Scientist: The target is an ANTAR domain-containing protein: MVAVTLTCSDPAPSQLTAEAVTDLIWVHSRHEDRVEHIRTRVDLNCYRIAAAIIADTPDAATMNLRHVCERALQQAPALRGWCLALT

The starting antibody Fv, numbered sequentially along each chain, is: VH: QVQLQQSGPRLVRPSQTLSLTCAISGDSQSSLRVTWSWIRQSPSRGLEWLGRTTPGYRGGNDYAVSVKSRITVNPDTSRNQFTLQLNSVTPEDTALYYCARLIRFGRDDPSKKWYWGQGTLVTVSS VL: QSALTQPASVSGSPGQSITISCTGTSSDDWGGDFVSWYQQHPDKAPKVLLYEGSNFPSGVSSRFSGSKSGNTASLTISGLQAEDQADYHCSSYGFSQGLVFGGGTKLTVL

Structure prediction before any mutation:
């Protein structure tokens, strides 16, 4: 599994449920992203997203997950005010 | 109600191509939430996922590494079915083959995430 | 290609509890969220008992429970009954392999 974190600045926007975030990431994924499965955990000002991704290396899998999340952040109104954590 | 009906030969000789068909009723192949898979079961290796097609997801296919060089899974949306082709079979490919429908996300009851065909026991021998 | 190890068989008497292990799951704190369990009676396709951690289908007995510690997931069946005699499979996701199943466990009710 590889994981990324979405965060927001204070004051926080309204937060989605874990299931809603998972659905949004799926809807913005493409075949070439090679996503097999997604799970989300919600904390204060934080979405932690883990995925099973078919890739040659863990770094390639993480990069694919980051690309899917960036696409979702760009396209989904419900994620306005959120961004990928740098690490 | 979703139903999957399998058809295809039950005996295949070594080095030939194993071909199976799964006919779908009660659903269409257009949903991006749904993937169509082939899974086999043998006493020595248990359940093995072989591959899938997700036609609603821009026609993408994914295959297990162990068979990737020999496998093709094709949708046929005009006939509401999908197929398995496994080339260059050996006796190690003898198994009970299932086609299956999996809902990848959403709030469905877990018992409805998987729908399985009836299974086809394929024997590979001389 | 199974990266998940299950015992080949387990047995128990009616009314006892038994546990079936599935080893080789991810050891991080996400691994339990990706493990599912299936029951398979003879000549039938597998059915979901426990989906991705602790999501039970409606109609599954409360006698079934799941847990995870380290790289091992466990299915526990309490109050063992004759109809529990079946094969049990676990599944998770392999890094480069997608969906993977355990080798399966035959449960015999004595």
């Amino acid at each position: 599994m590889v994981a990324v974190t979405l965060t927001c600045s204070d004051p926080a926007p309204s937060q989605l449920t874990a299931e809603a975030v998972t659905d949004l990431i799926w809807v913005h994924s493409r075949h070439e992203d090679r996503v097999e499965h997604i799970r989300t955990r919600v904390d204060l000002n934080c979405y932690r997203i883990a995925a099973a991704i078919i890739a040659d290396t863990p770094d390639a899998a993480t990069m694919n997950l980051r690309h899917v999340c960036e696409r979702a952040l760009q396209q989904a109104p419900a994620l306005r005010g959120w961004c990928l954590a740098l690490t | 109600q979703v139903q999957l009906q399998q058809s295809g030969p039950r005996l295949v000789r070594p080095s030939q191509t194993l071909s199976l068909t799964c006919a779908i009723s009660g659903d269409s192949q257009s949903s991006l939430r749904v993937t169509w898979s082939w899974i086999r079961q043998s006493p020595s290796r248990g359940l093995e996922w072989l591959g899938r097609t997700t036609p609603g997801y821009r026609g993408g296919n994914d295959y297990a590494v162990s068979v990737k060089s020999r496998i093709t899974v094709n949708p046929d949306t005009s006939r509401n079915q999908f197929t398995l082709q496994l080339n260059s079979v050996t006796p190690e490919d003898t198994a009970l083959y299932y086609c299956a429908r999996l809902i990848r996300f959403g709030r469905d009851d877990p018992s409805k995430k998987w729908y399985w065909g009836q299974g086809t026991l394929v024997t590979v021998s001389s | 290609q199974s990266a998940l190890t299950q015992p080949a068989s387990v047995s128990g008497s009616p009314g006892q509890s038994i546990t079936i292990s599935c080893t080789g799951t991810s050891s991080d704190d996400w691994g339990g969220d990706f493990v599912s369990w299936y029951q398979q009676h003879p000549d039938k396709a597998p059915k979901v008992l426990l989906y991705e951690g602790s999501n039970f289908p409606s109609g599954v007995s409360s006698r079934f429970s799941g847990s995870k510690s380290g790289n091992t997931a466990s299915l526990t069946i309490s109050g063992l009954q004759a109809e529990d005699q079946a094969d049990y499979h676990c599944s998770s996701y392999g890094f480069s392999q997608g969906l993977v199943f355990g080798g399966g466990t035959k449960l015999t009710v004595l």

Colleague: Every structure and outcome here is computed, and none has been confirmed by experiment.

Scientist: The first round makes heavy R104L and F105P with light W30A and D33N. The original heavy pair rests on the target helix around W26, light W30 lies across target strands, and light D33 pairs with target R41. What happens?

Colleague: Predicted binding is much weaker, and no reliable pose emerges. Losing two aromatic rings and a salt bridge probably undermines both patches.

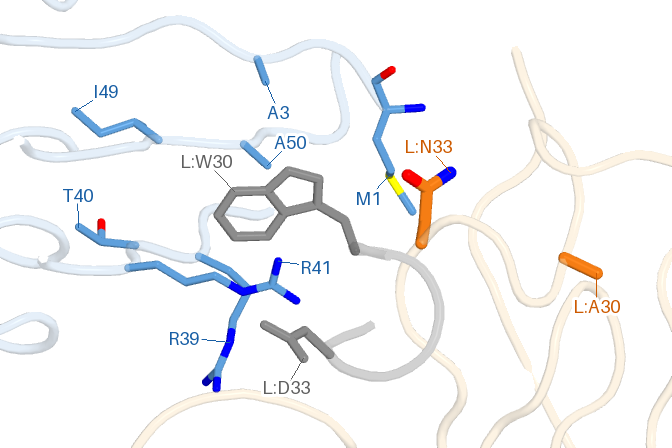
Light W30A and D33N are overlaid on the earlier pose near target R39 and R41, with old side chains gray, new ones orange and target residues blue. Here and below, any dashes link polar atoms that lie close in one sampled model; the text follows the consensus of the predictions, so the two can differ.

Scientist: What about heavy F105V with light F34Y? Heavy F105 touches target D23, W26 and V27, while light F34 sits against target M1, H37, R39 and A50 through A52.

Colleague: The pair is predicted to destabilize the complex greatly, leaving its geometry uncertain. Valine may cover too little helix, or the added hydroxyl may fit poorly against the strands.

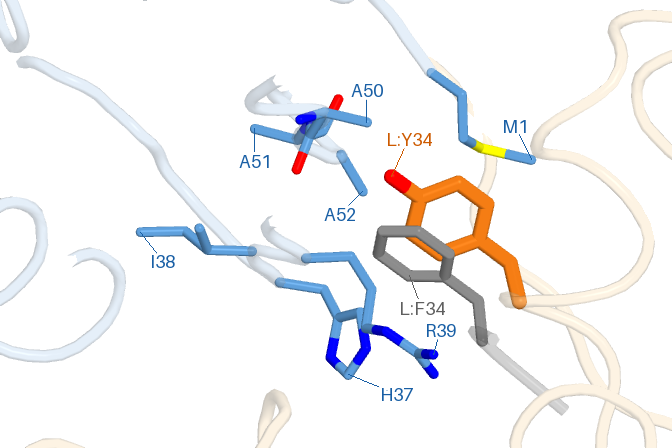
Light F34Y is shown with target H37, R39 and A50 through A52.

Scientist: Next come heavy G60L and light N55K, Y93R and F95Y. The first two positions only graze the target; light Y93 contacts target M1, E36, H37 and A52, and light F95 meets target D56 through P58.

Colleague: Predicted binding is about the same, so the start remains the running best. The antibody sits differently, with light R93 forming a salt bridge to target D23 and the other three making no consistent contact. That says little about their fit in the original pose.

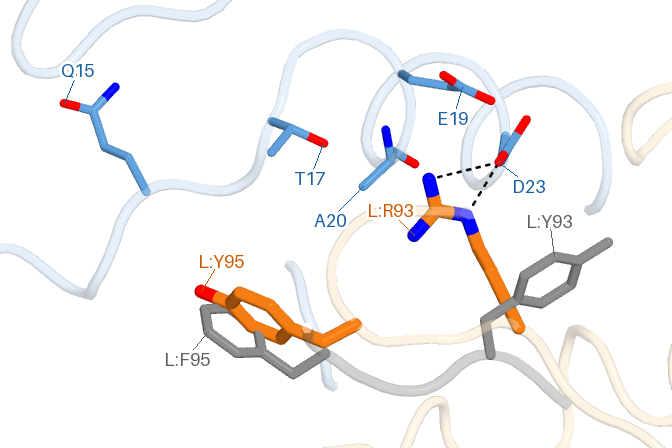
Light Y93R and F95Y appear with target A20 and D23, the old binder overlaid on the new pose.

Scientist: And heavy T54Y and P110S with light G31F and E52R? Only light E52 has steady contacts beforehand, with target H37 and R39.

Colleague: Predicted binding is much stronger, and all four enter the running best. Heavy Y54 rests against target H31, light F31 brushes target M1, and heavy S110 stays free. Light R52 gives up the salt bridge but forms backbone-mediated hydrogen bonds with target E36 and R39. Broader packing may explain the gain, though no mutation is isolated.

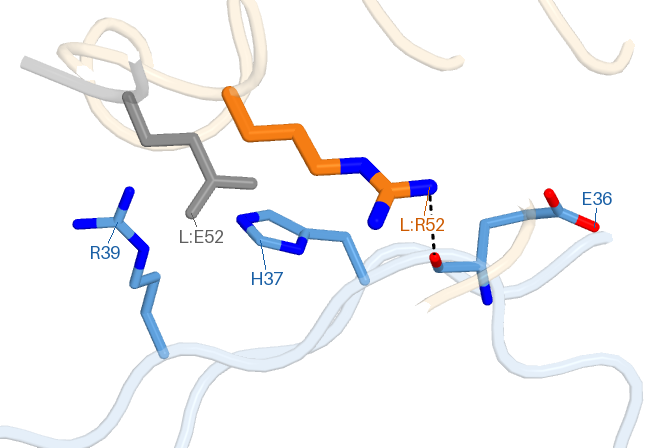
Light E52R is shown beside target E36, H37 and R39.

Scientist: Now take heavy Y54S and R58Y with light Y93N and G98H. Both heavy positions lie by target H31, light Y93 covers target E36, H37 and A52, and light G98 skims target I54.

Colleague: These are predicted to be very harmful. Without a dependable pose, I can only suspect that the small polar replacements lose packing the two tyrosines supply.

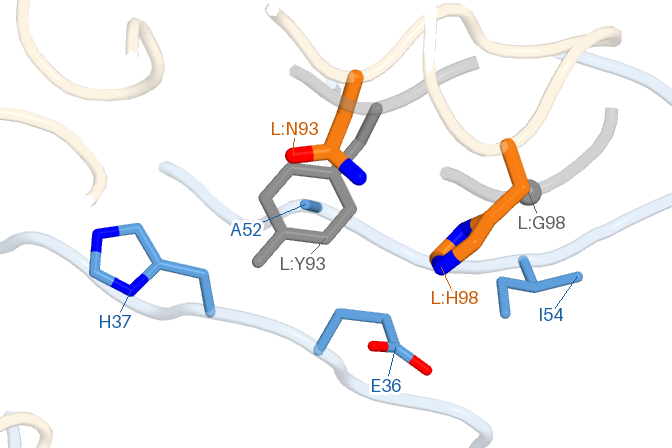
Light Y93N and G98H appear with target E36, H37, A52 and I54.

Scientist: How do heavy R58H and F105I fare? The arginine grazes target H31, and the phenylalanine leans on target W26.

Colleague: Predicted binding is weaker. Heavy H58 has no lasting contact, and heavy I105 hardly reaches target W26. A side chain branched near the backbone may follow the tryptophan's face less well.

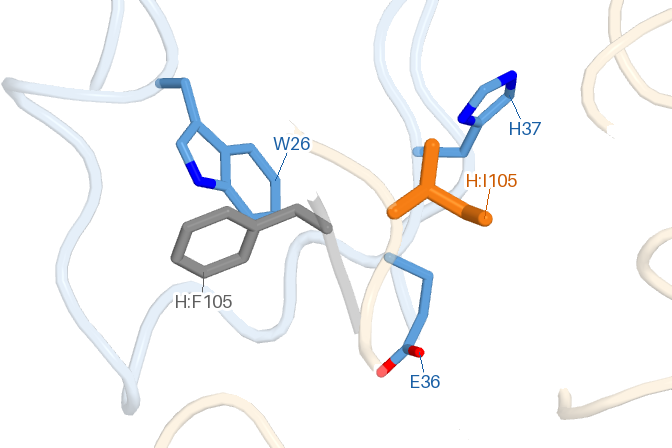
Heavy F105I is shown with target W26, E36 and H37.

Scientist: This round combines heavy R107Y with light D29V, R52E and F95Y. Heavy R107 pairs with target D23, and light D29 with target R41. Light R52 contacts target E36, H37 and R39, and light F95 nestles near target P58.

Colleague: The set is predicted to destabilize the complex substantially. The pose shifts: heavy Y107 lies along the target helix, but light V29 disengages, and light E52 and Y95 make only glancing contacts. The new packing apparently cannot offset those losses.

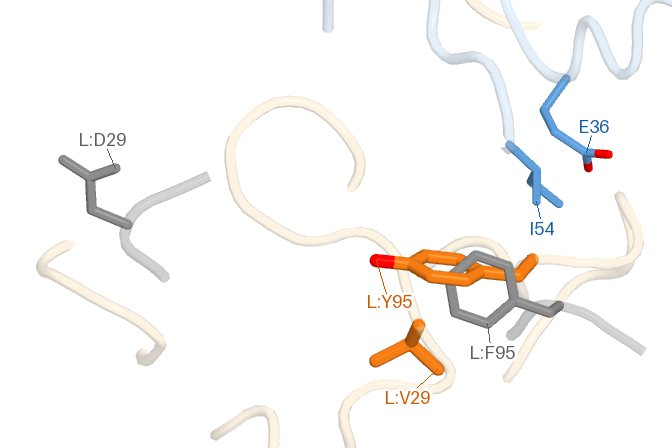
Light F95Y and D29V appear with target E36 and I54, the old binder overlaid on the new pose.

Scientist: What of heavy R104H and F105Y with light R52E and F56R? Heavy R104 hydrogen-bonds to the backbone of target V35, and heavy F105 touches target W26. Light R52 still lies by target H37, while light F56 has no steady partner.

Colleague: Predicted binding is stronger, making this the running best. Heavy H104 and Y105 both contact target W26, and the histidine hydrogen-bonds to target E36 and H37. Light E52 regains its salt bridge to target R39, while light R56 stays free. Better charge matching and the histidine's bonds may both contribute.

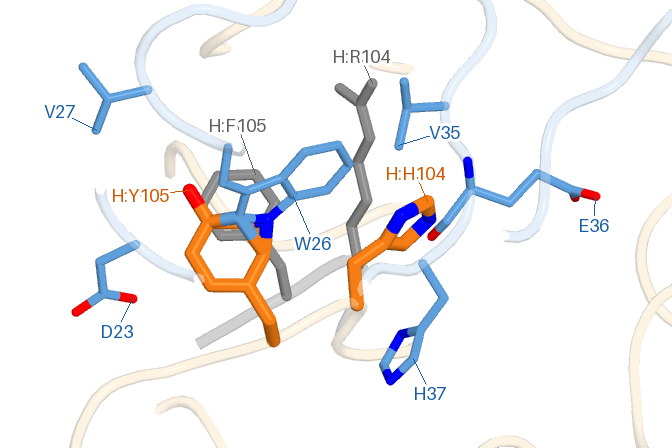
Heavy R104H and F105Y appear with target W26, E36 and H37, the old binder overlaid on the new pose.

Scientist: Then come heavy Y105P and light F34Y, Y93E and F95Y. The existing rings meet target W26, A50, E36 and P58, respectively, among other residues.

Colleague: Predicted binding is far weaker, with no trustworthy pose. Glutamate could repel target E36, and proline could distort the heavy CDR3 loop, but the effects cannot be separated.

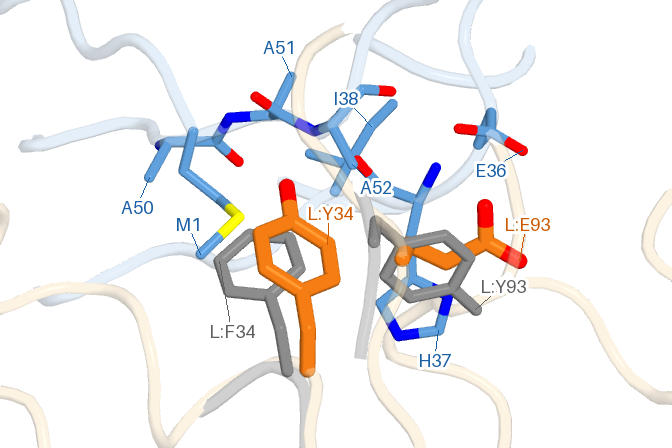
Light F34Y and Y93E are overlaid on the earlier pose near target E36, H37 and A52.

Scientist: Suppose we take heavy R52Y with light D29K, D33P and F95Y. Heavy R52 pairs with target E36, the light aspartates engage target R39 and R41 between them, and light F95 touches target P58.

Colleague: That is predicted to be severely harmful, and the antibody cannot be placed with confidence. The likely cause is lost salt bridges, compounded by a lysine facing positive target R41.

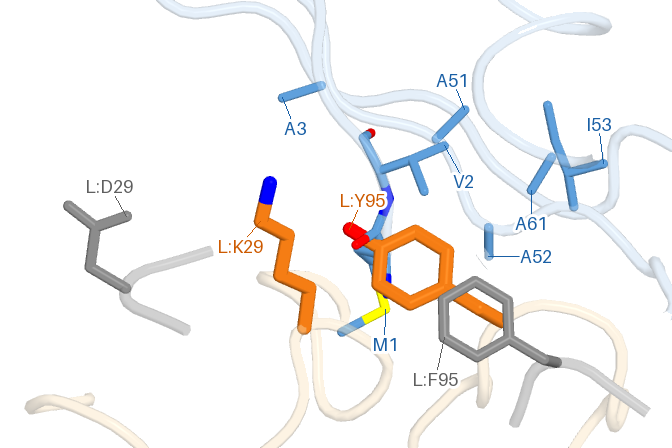
Light F95Y and D29K are overlaid on the earlier pose, with target M1, V2 and A61.

Scientist: What about heavy Y105M and light Q97G? The tyrosine rests on target W26, and the glutamine has no regular contact.

Colleague: They are predicted to stabilize the complex, and both join the running best. Heavy M105 spans target W26 and E36, while light G97 brushes target E36 and I54. Heavy G106 now makes backbone-to-backbone hydrogen bonds with target E36 and I38. Flexible methionine, the room left by glycine, or both may let the loop settle against that strand.

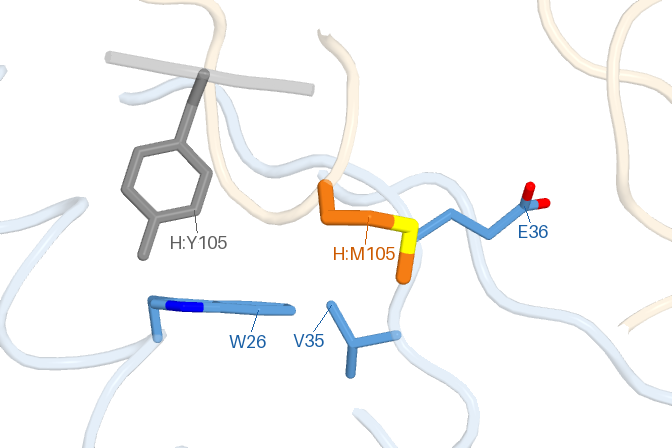
Heavy Y105M appears with target W26, V35 and E36, the old binder overlaid on the new pose.

Scientist: Next are heavy R58S and R107G with light D29L and E52D. Heavy R58 contacts target W26 and S29. The others form salt bridges with target D23, R41 and R39, respectively.

Colleague: Predicted binding is much weaker. Light D52 keeps its salt bridge, but light L29 retains only a backbone bond, heavy G107 loses contact, and heavy S58 meets target H31 instead. Heavy G106 also loses its strand pairing, which probably adds to the cost of the missing charges.

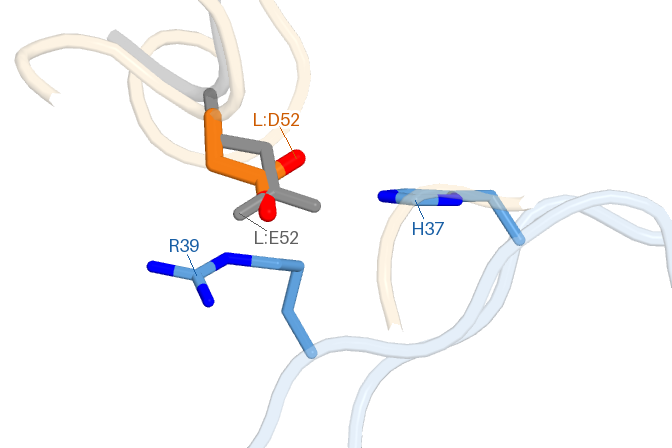
Light E52D is shown beside target H37 and R39.

Scientist: And light S92H with S96A? These serines just reach target M1 and I54, respectively.

Colleague: The pair is predicted to be harmful. Light H92 presses against target M1 and light A96 still grazes target I54, so local contacts do not explain it. The cost may be indirect, since heavy Y57 and R58 leave target W26 and heavy G106 loses its bond to target E36.

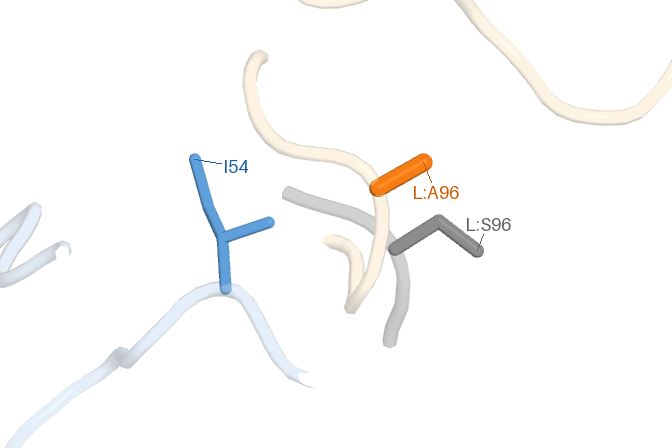
Light S96A is shown with target I54.

Scientist: Consider heavy R52K and R107L with light W30Y and S92W. The arginines pair with target E36 and D23, light W30 covers the strands around target R41 and A50, and light S92 skims target M1.

Colleague: A large destabilization is predicted, with no credible pose. Leucine cannot keep a salt bridge, tyrosine may cover less of the strands, and the new tryptophan may crowd its neighbors.

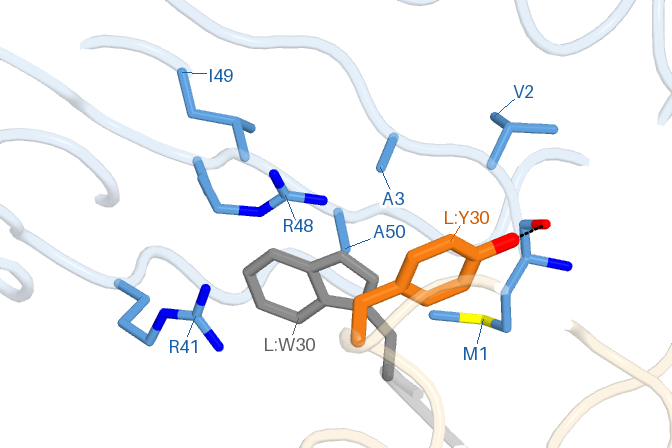
Light W30Y appears with target A3, R41, R48 and A50.

Scientist: What happens with heavy R33N and light Y93Q? The arginine pairs with target D23, and the tyrosine contacts target E36, H37 and A52.

Colleague: Predicted binding is far weaker. Heavy N33 loses contact, and light Q93 keeps a hydrogen bond to target H37 but no longer packs against it or target A52. The missing charge and ring plausibly both matter.

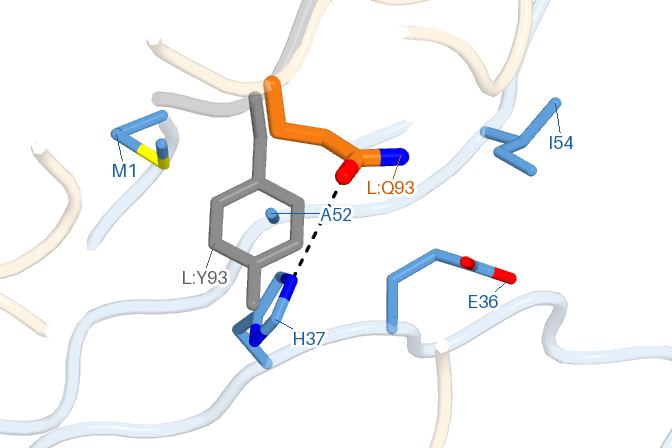
Light Y93Q is shown with target E36, H37 and A52.

Scientist: Which design ranks best overall?

Colleague: The one carrying heavy T54Y, R104H, F105M and P110S with light G31F, F56R and Q97G. Its predicted binding is much stronger than the start's, and its sequence is: VH: QVQLQQSGPRLVRPSQTLSLTCAISGDSQSSLRVTWSWIRQSPSRGLEWLGRTYPGYRGGNDYAVSVKSRITVNPDTSRNQFTLQLNSVTPEDTALYYCARLIHMGRDDSSKKWYWGQGTLVTVSS VL: QSALTQPASVSGSPGQSITISCTGTSSDDWFGDFVSWYQQHPDKAPKVLLYEGSNRPSGVSSRFSGSKSGNTASLTISGLQAEDQADYHCSSYGFSGGLVFGGGTKLTVL

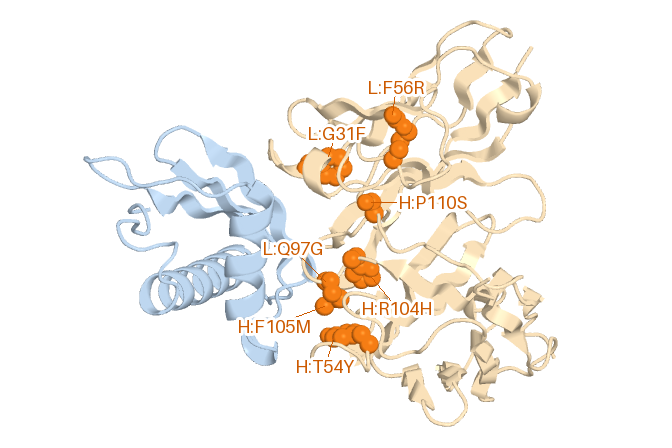
The whole final complex shows the target pale blue, the binder pale orange and side chains differing from the start as orange spheres.

Scientist: So what does this target want from a binder?

Colleague: The predictions favor matched charges around aromatic packing. Acidic light D29, D33 and E52 face the target's R39 and R41 patch, and heavy D62 pairs with target R34. Basic heavy R33 and R107 meet target D23, while heavy R52 meets target E36. Light W30, F34 and Y93 cover the target's strands, and light F95 rests on target P58.

They also favor heavy H104, M105 and G106, which combine packing on target W26 with backbone bonds along the neighboring strand. They disfavor proline or beta-branched residues at heavy 105, removal of the paired charges, and tyrosine at light 30 or 34. Because every round changes several residues, these preferences for individual positions remain inferences.